# Fitting a Nanobody to a Phage Tail Assembly Chaperone

The surface this nanobody is modelled to cover is a patch of helices and adjoining loops, with charged, polar and nonpolar residues side by side. It belongs to a phage tail assembly chaperone from Ktedonobacterales, and the sequence used may be just one domain of that protein. All structures and binding outcomes here come from computer models, not from measurements.

Target sequence: MSWQIIHRVLGLALVDTTFWQALQNDPRTALREGGFQLTEKEQEAFCNLPRNNLSELSQQLLESLPAE

Starting nanobody: QVQLQESGGGLVQAGGSLRLSCAASGHTFSIHAIGWFRQAPGKEREFVGAINIVADSTSYADSVKDRFTISRDNAKNTVYLEMNNLKPEDTAVYYCAARLSYARGIGLPENYDYWGQGTQVTVSS

Predicted structure:
Amino acid sequence: MSWQIIHRVLGLALVDTTFWQALQNDPRTALREGGFQLTEKEQEAFCNLPRNNLSELSQQLLESLPAE
Amino acid sequence: QVQLQESGGGLVQAGGSLRLSCAASGHTFSIHAIGWFRQAPGKEREFVGAINIVADSTSYADSVKDRFTISRDNAKNTVYLEMNNLKPEDTAVYYCAARLSYARGIGLPENYDYWGQGTQVTVSS
Repeated sequence: MSWQIIHRVLGLALVDTTFWQALQNDPRTALREGGFQLTEKEQEAFCNLPRNNLSELSQQLLESLPAE
Repeated sequence: QVQLQESGGGLVQAGGSLRLSCAASGHTFSIHAIGWFRQAPGKEREFVGAINIVADSTSYADSVKDRFTISRDNAKNTVYLEMNNLKPEDTAVYYCAARLSYARGIGLPENYDYWGQGTQVTVSS
């Protein structure tokens, strides 16, 4: 279930500053190196949304991706 | 602090199967990934595969893909390496290692913080 994986990404970003910085700078590499098996569309959402703070990114992911 | 103990090594004929165990103790909630590495005499340590606990995913070296499977029993803090269709070139000391934080390169030994003592696997022809 892709939302389960997305929650794991956000959970790691919350507690691991190195990962959060990597996600901000190069989201595709951070997601791949973190082992997160997301769809291409989900990876694009991380790339195309503002990544200035985690709360805002989380909210925008909910608005940009399907509810399933 | 994390302690790792491998078990399950031994002598097996080519084409056979073997399952290694990596039992973790200590601050196991801190473990982000468990990797399996092997070292044959006169060679550098080689990445075999890993389970990324945080991401709930697995990855494998090309040389063992489709023959080896990594799984986890979360209740026992144990990771398994199931090795099938073993070949003489799989002969090595197998190590499990724990990684406690995000880092690039799941297959790079320098990114692993704690190591087990190793268990010998010998595959006879």

Residues are numbered sequentially along each chain, not by an antibody scheme. Every substitution falls in one of the nanobody's binding loops, CDR1, CDR2 or CDR3. Each round is compared with the reference, meaning the best design so far.

## Round 1

Q: What happens when CDR3 loses a long, charged side chain, with Arg104 to Gly?

A: Predicted affinity is lower, and the starting design remains the reference. Neither version is placed reliably on the target, so contacts cannot explain the loss.

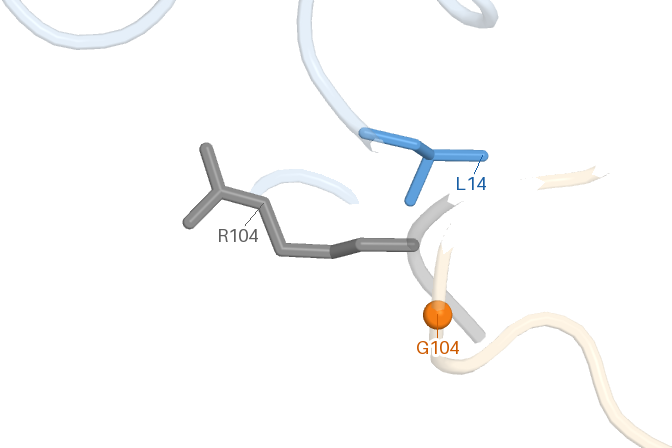
Arg104 to Gly near target Leu14, with the old binder laid onto the new pose (old side chain gray, new orange, target residues blue). In every panel, a dashed line is a polar contact in that particular model; the text follows the consensus of the predictions, so the two can differ.

## Round 2

Q: How does removing a hydroxyl from CDR3, with Tyr102 to Phe, affect the design?

A: The substitution is expected to hurt and is dropped. The ring survives, which suggests that the hydroxyl matters, but both models are too uncertain to identify a partner for it.

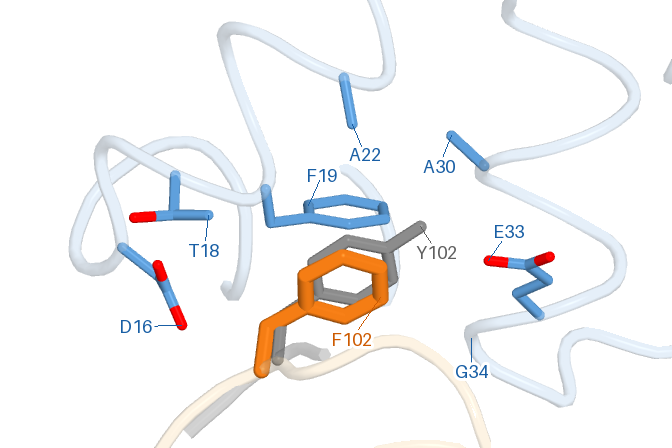
Tyr102 to Phe among target residues including Asp16, Phe19 and Glu33.

## Round 3

Q: What about exchanging one positive side chain for another in CDR3, with Arg104 to Lys?

A: This is predicted to be neutral, and Arg104 stays. There is still no dependable pose, though the contrast with glycine hints that length or charge is useful here.

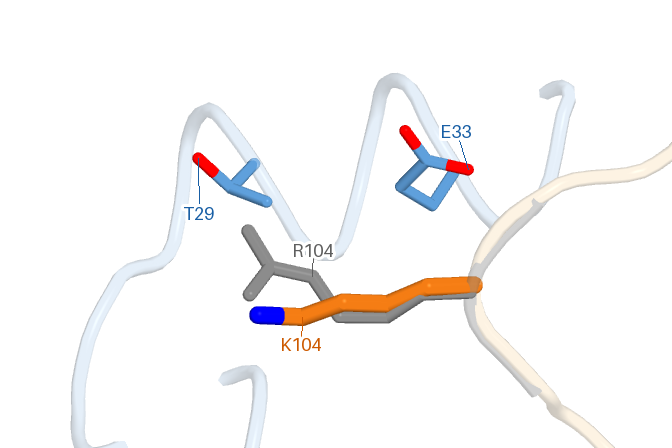
Arg104 to Lys beside target Thr29 and Glu33.

## Round 4

Q: How does Ser57 to Lys in CDR2 fare alongside Tyr102 to Thr in CDR3?

A: The pair underperforms in silico and is discarded. It adds a charge and removes an aromatic ring, but the effects cannot be separated, and the binder's placement remains unresolved.

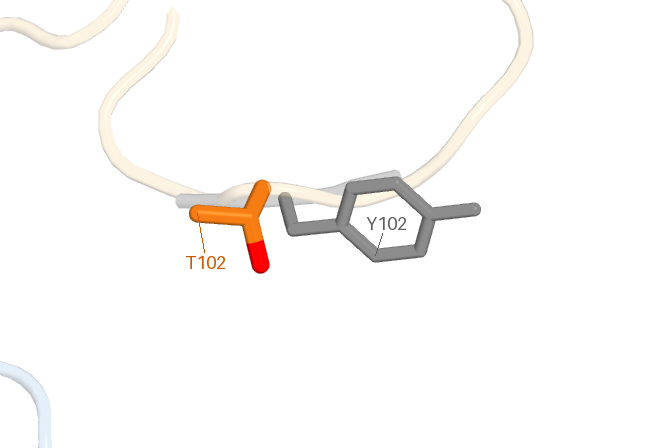
Tyr102 to Thr, with the old binder laid onto the new pose and no target residue near enough to draw.

## Round 5

Q: What follows from reversing a charge in CDR2, with Asp56 to Arg?

A: Predicted affinity is far higher, and this becomes the reference. The nanobody now has a well-defined pose, with its Arg56 lying against target Arg8.

Two nearby positive charges would normally repel, so charge pairing does not explain the gain. A plausible reading is that arginine's long chain and flat end offer packing surface that the short aspartate lacks.

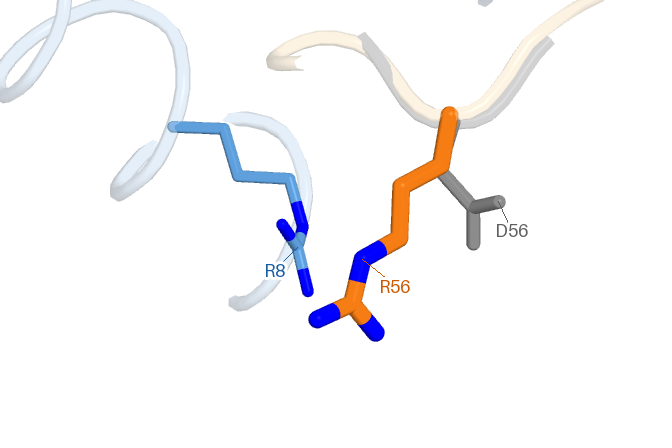
Asp56 to Arg next to target Arg8.

## Round 6

Q: With Arg56 in place, what does Asn52 to Phe do in CDR2?

A: It is computed to be favorable and is carried forward. The binder's asparagine only grazes target Gly34 and Gly35, whereas phenylalanine rests against both. Glycines leave the backbone exposed, which probably makes a good seat for a flat ring.

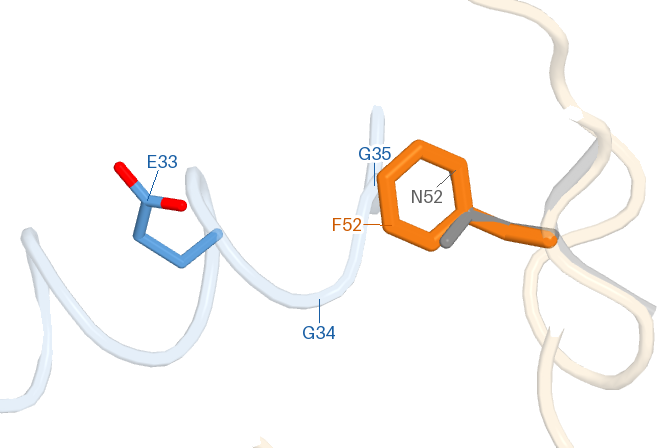
Asn52 to Phe beside target Glu33, Gly34 and Gly35.

## Round 7

Q: How does CDR1 respond to a different ring, with His32 to Tyr?

A: The change is predicted to be deleterious and is not kept. Binder His32 touches target Leu12 and Asp16 and hydrogen-bonds to the latter. Tyrosine keeps the Leu12 contact but bonds to the backbone of target Gly34 instead. That new bond may be too little to repay the loss at Asp16.

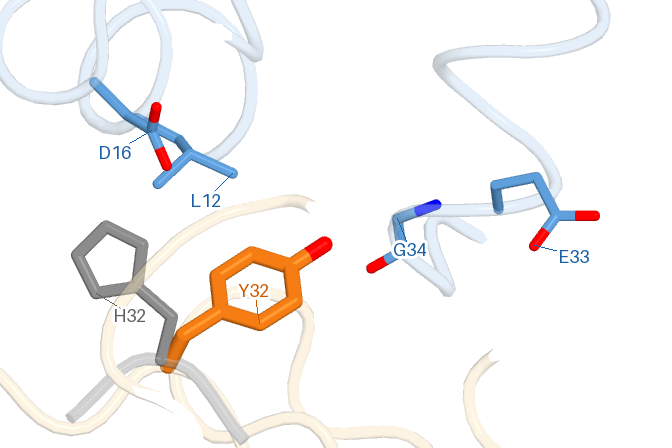
His32 to Tyr with target Leu12, Asp16, Glu33 and Gly34.

## Round 8

Q: What comes of combining Arg56 to Val in CDR2 with Tyr102 to Lys in CDR3?

A: Predicted affinity is far lower, so the reference stands. In the reference, binder Tyr102 nestles among target Thr18, Phe19, Ala22, Ala30, Glu33 and Gly34, while its backbone hydrogen-bonds to Asp16. The variant cannot be placed with confidence.

A flexible, charged lysine seems ill suited to that partly nonpolar site, although shortening the side chain that meets target Arg8 could also contribute.

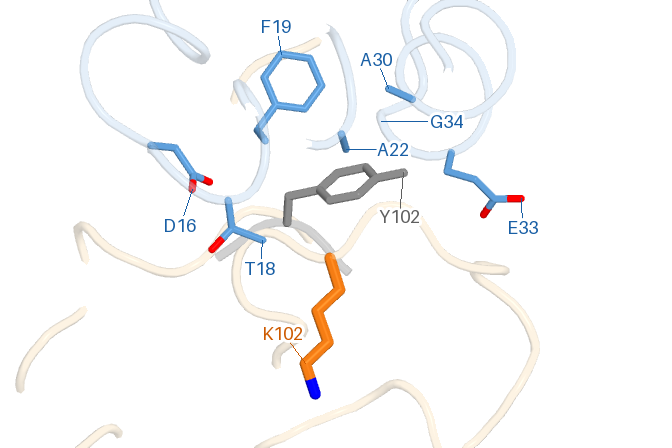
Tyr102 to Lys among target residues including Thr18, Phe19, Ala22 and Ala30.

## Round 9

Q: What is the effect of two small trims, Val54 to Ala in CDR2 and Tyr102 to Phe in CDR3?

A: Together they are computed to be strongly unfavorable, and neither is kept. Binder Val54 contacts target Arg8, Leu12 and Phe36, but alanine reaches only Leu12. Binder Phe102 keeps target Phe19 and Gly34 and picks up Leu12, while losing Thr18, Ala22, Ala30, Glu33 and the backbone bond to Asp16.

Elsewhere, binder His32 and Arg104 lose packing, and binder Arg99 gains a hydrogen bond to the backbone of target Glu33. The whole interface appears to shift, and either trim could be responsible.

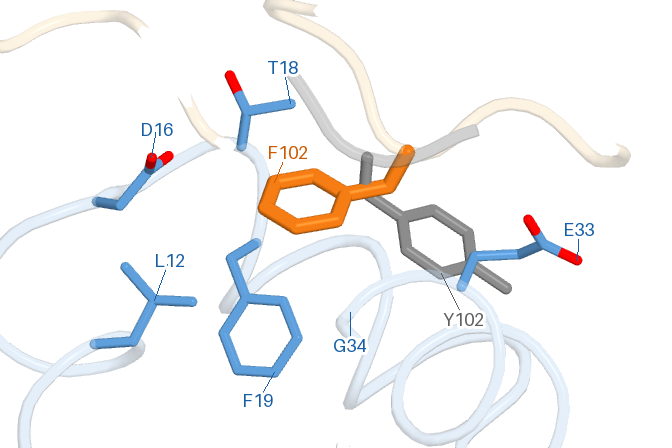
Tyr102 to Phe near target Leu12, Asp16, Phe19 and Gly34, with the old binder laid onto the new pose.

## Round 10

Q: How does the design fare with His32 to Phe in CDR1 and Phe52 to Trp in CDR2?

A: It outperforms the reference in silico and replaces it. Binder Phe32 gives up target Asp16 and sits against Leu12 and Gly34. Binder Trp52 still covers target Gly34 and Gly35, and now also touches Glu33 and hydrogen-bonds to its backbone. The backbone of binder Val54 gains a bond to target Arg8.

Tryptophan's broader ring and NH donor plausibly suit this exposed backbone, but the gain belongs to the pair.

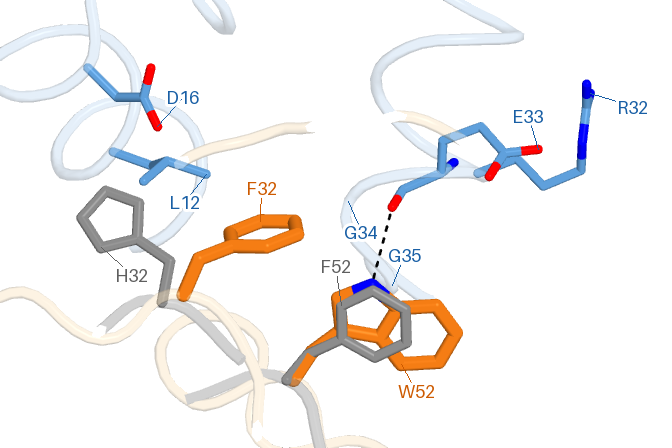
Phe52 to Trp and His32 to Phe with target Leu12, Asp16 and the stretch from Arg32 to Gly35.

## Round 11

Q: What if CDR2 returns to two earlier residues, with Trp52 to Phe and Arg56 to Asp?

A: This is expected to hurt, and the reference is unchanged. Binder Phe52 retains the target glycines but loses the contact and hydrogen bond with Glu33. Binder Asp56 hardly reaches target Arg8, despite its complementary charge. Both positions give up packing, which probably accounts for the decline.

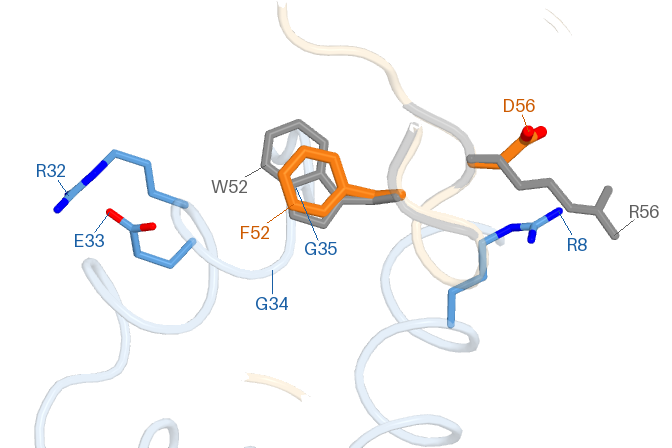
Trp52 to Phe and Arg56 to Asp near target Arg8, Glu33, Gly34 and Gly35.

## Round 12

Q: And if Arg56 to Asp is paired with Arg104 to Pro in CDR3?

A: The variant underperforms in silico and is set aside. Binder Asp56 again only brushes target Arg8. Binder Arg104 spans target Thr29 and Glu33, whereas proline touches Glu33 alone. Binder Phe32 also loses target Gly34, and binder Arg72 comes near the like-charged target Arg8. Reduced reach is a likely cause, though the share of each substitution is unknown.

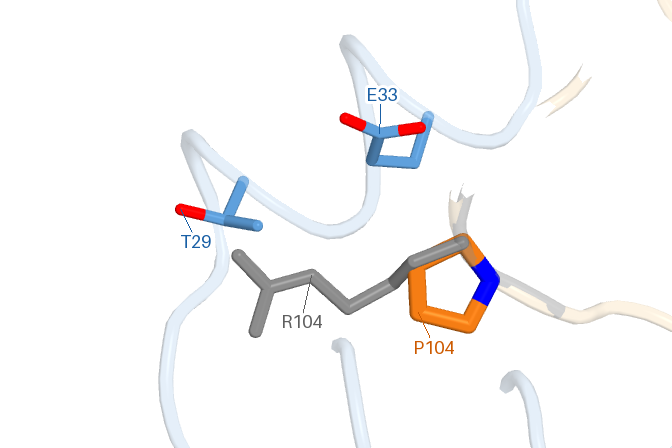
Arg104 to Pro beside target Thr29 and Glu33.

## Round 13

Q: What does another aromatic ring in CDR2 bring, with Ala55 to Tyr?

A: It is predicted to be highly deleterious, so Ala55 stays. The alanine's methyl group tucks against target Gly35 and Phe36, and with tyrosine no trustworthy pose emerges. The likeliest inference is that this spot has no room for a ring.

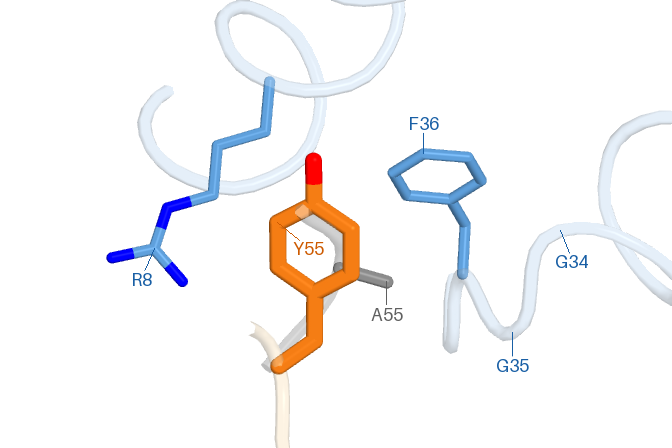
Ala55 to Tyr with target Arg8, Gly34, Gly35 and Phe36.

## Round 14

Q: What happens when CDR1 shrinks and CDR2 grows, with Phe32 to Ser and Ala55 to Trp?

A: Predicted affinity is much lower, and both substitutions are dropped. Once more the model cannot settle on a placement. Crowding at binder position 55 would fit the previous round, but removing the ring that meets target Leu12 and Gly34 may add to the cost.

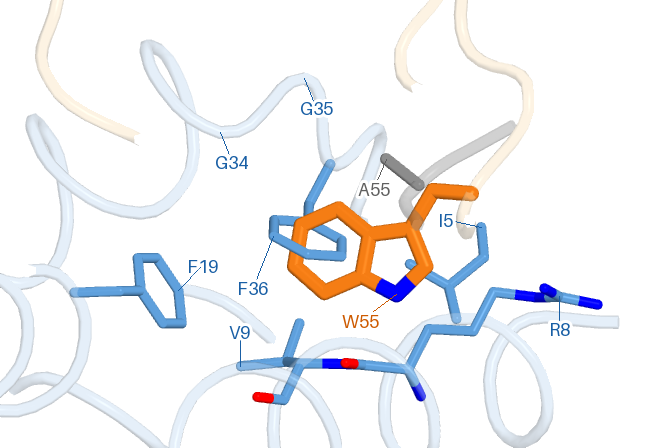
Ala55 to Trp near target Ile5, Arg8, Val9, Phe19 and Phe36, with the variant laid onto the earlier design's pose.

## Round 15

Q: How do Ala55 to Pro in CDR2 and Ser101 to Gly in CDR3 play out?

A: They are computed to be very unfavorable and are not adopted. Binder Pro55 still meets target Gly35 and Phe36, and binder position 101 skims target Asp16 either way. Binder Trp52 does lose its packing against target Glu33.

These contacts hardly explain so large a drop. Proline restricts the backbone and glycine loosens it, so altered loop behavior is one possibility.

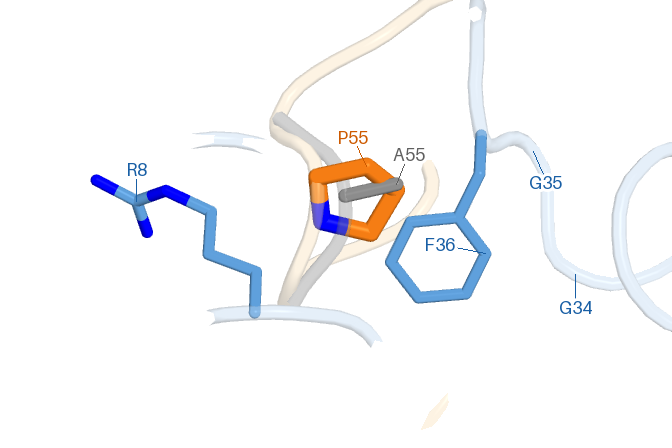
Ala55 to Pro beside target Arg8, Gly34, Gly35 and Phe36.

## Round 16

Q: What results from adding a ring to CDR2 and taking one from CDR3, with Arg56 to Trp and Tyr102 to Ala?

A: The combination is expected to hurt badly, and the reference holds. The variant has no reliable pose. Alanine presumably cannot fill the space tyrosine occupies around target Phe19, while the effect of tryptophan near target Arg8 cannot be judged separately.

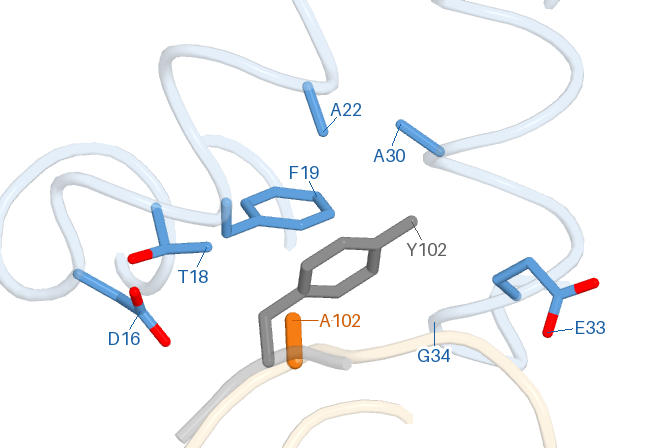
Tyr102 to Ala among target residues including Asp16, Phe19, Ala22 and Ala30.

## Round 17

Q: What does a negative charge in CDR2 do, with Ser57 to Glu?

A: Predicted affinity is about the same, so Ser57 stays. The serine hydrogen-bonds to the backbone of target Gly35 and touches Gln37. Glutamate touches both and bonds to Gln37 instead, apparently an even trade.

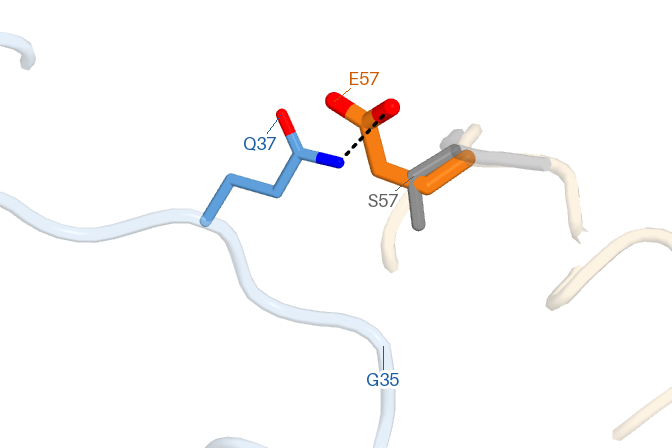
Ser57 to Glu with target Gly35 and Gln37.

## Round 18

Q: How do the neighboring CDR2 substitutions Arg56 to Ile and Ser57 to Asn compare with the reference?

A: The pair is predicted to be neutral and is not carried forward. Binder Ile56 leans on target Arg8 without a competing charge, and binder Asn57 preserves serine's interactions with target Gly35 and Gln37. Binder Trp52 loses its packing on target Glu33. Although effects could be cancelling, this suggests that position 56 depends more on packing than on positive charge.

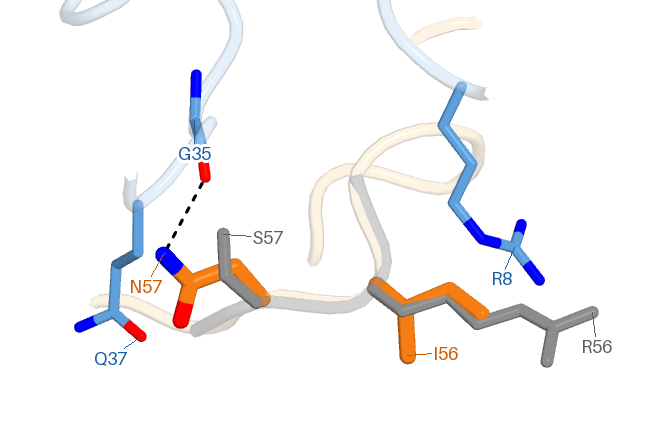
Ser57 to Asn and Arg56 to Ile with target Arg8, Gly35 and Gln37.

## The resulting design

The best design overall is the reference from round 10. It differs from the start by His32 to Phe, Asn52 to Trp (by way of Phe) and Asp56 to Arg. Its predicted affinity is far higher than the starting nanobody's, and its interface is modelled with confidence.

Final nanobody: QVQLQESGGGLVQAGGSLRLSCAASGHTFSIFAIGWFRQAPGKEREFVGAIWIVARSTSYADSVKDRFTISRDNAKNTVYLEMNNLKPEDTAVYYCAARLSYARGIGLPENYDYWGQGTQVTVSS

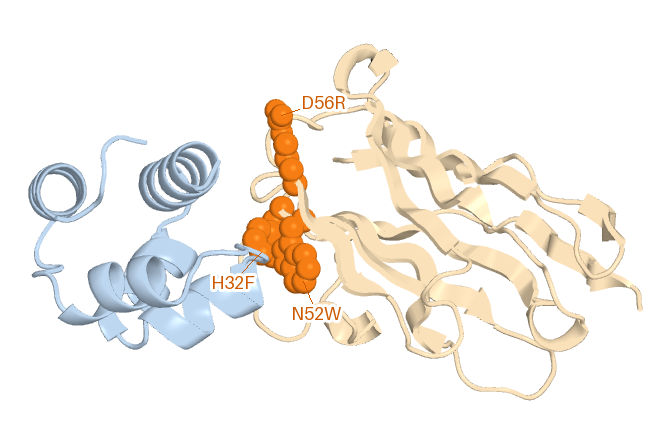
The whole final complex, with the target pale blue, the binder pale orange and side chains that differ from the start as orange spheres.

## What this target wants from a binder

The predictions favor a CDR2 that fits closely against target Arg8 and the stretch from Glu33 to Gln37. Binder position 52 does best with an aromatic ring over the target glycines, and tryptophan also offers a hydrogen bond to the target backbone. Position 56 favors a side chain that packs against target Arg8, such as arginine or possibly isoleucine. Between them, the models favor keeping Val54 and a small Ala55, while position 57 tolerates several hydrogen-bonding residues.

In CDR3, they favor Tyr102 in the site around target Phe19, and a long side chain at 104, where arginine reaches target Thr29 and Glu33. The backbone of binder Gly105 also bonds to that glutamate. In CDR1, Phe32 covers target Leu12 and Gly34, though its gain is seen only together with Trp52.

The predictions argue against bulk at binder position 55, tyrosine at 32, aspartate at 56, glycine at 104 and replacing Tyr102. Proline at 55 or 104 is also suspect, on the evidence of paired substitutions. Around target Arg8 in particular, the models favor close packing over simply matching opposite charges.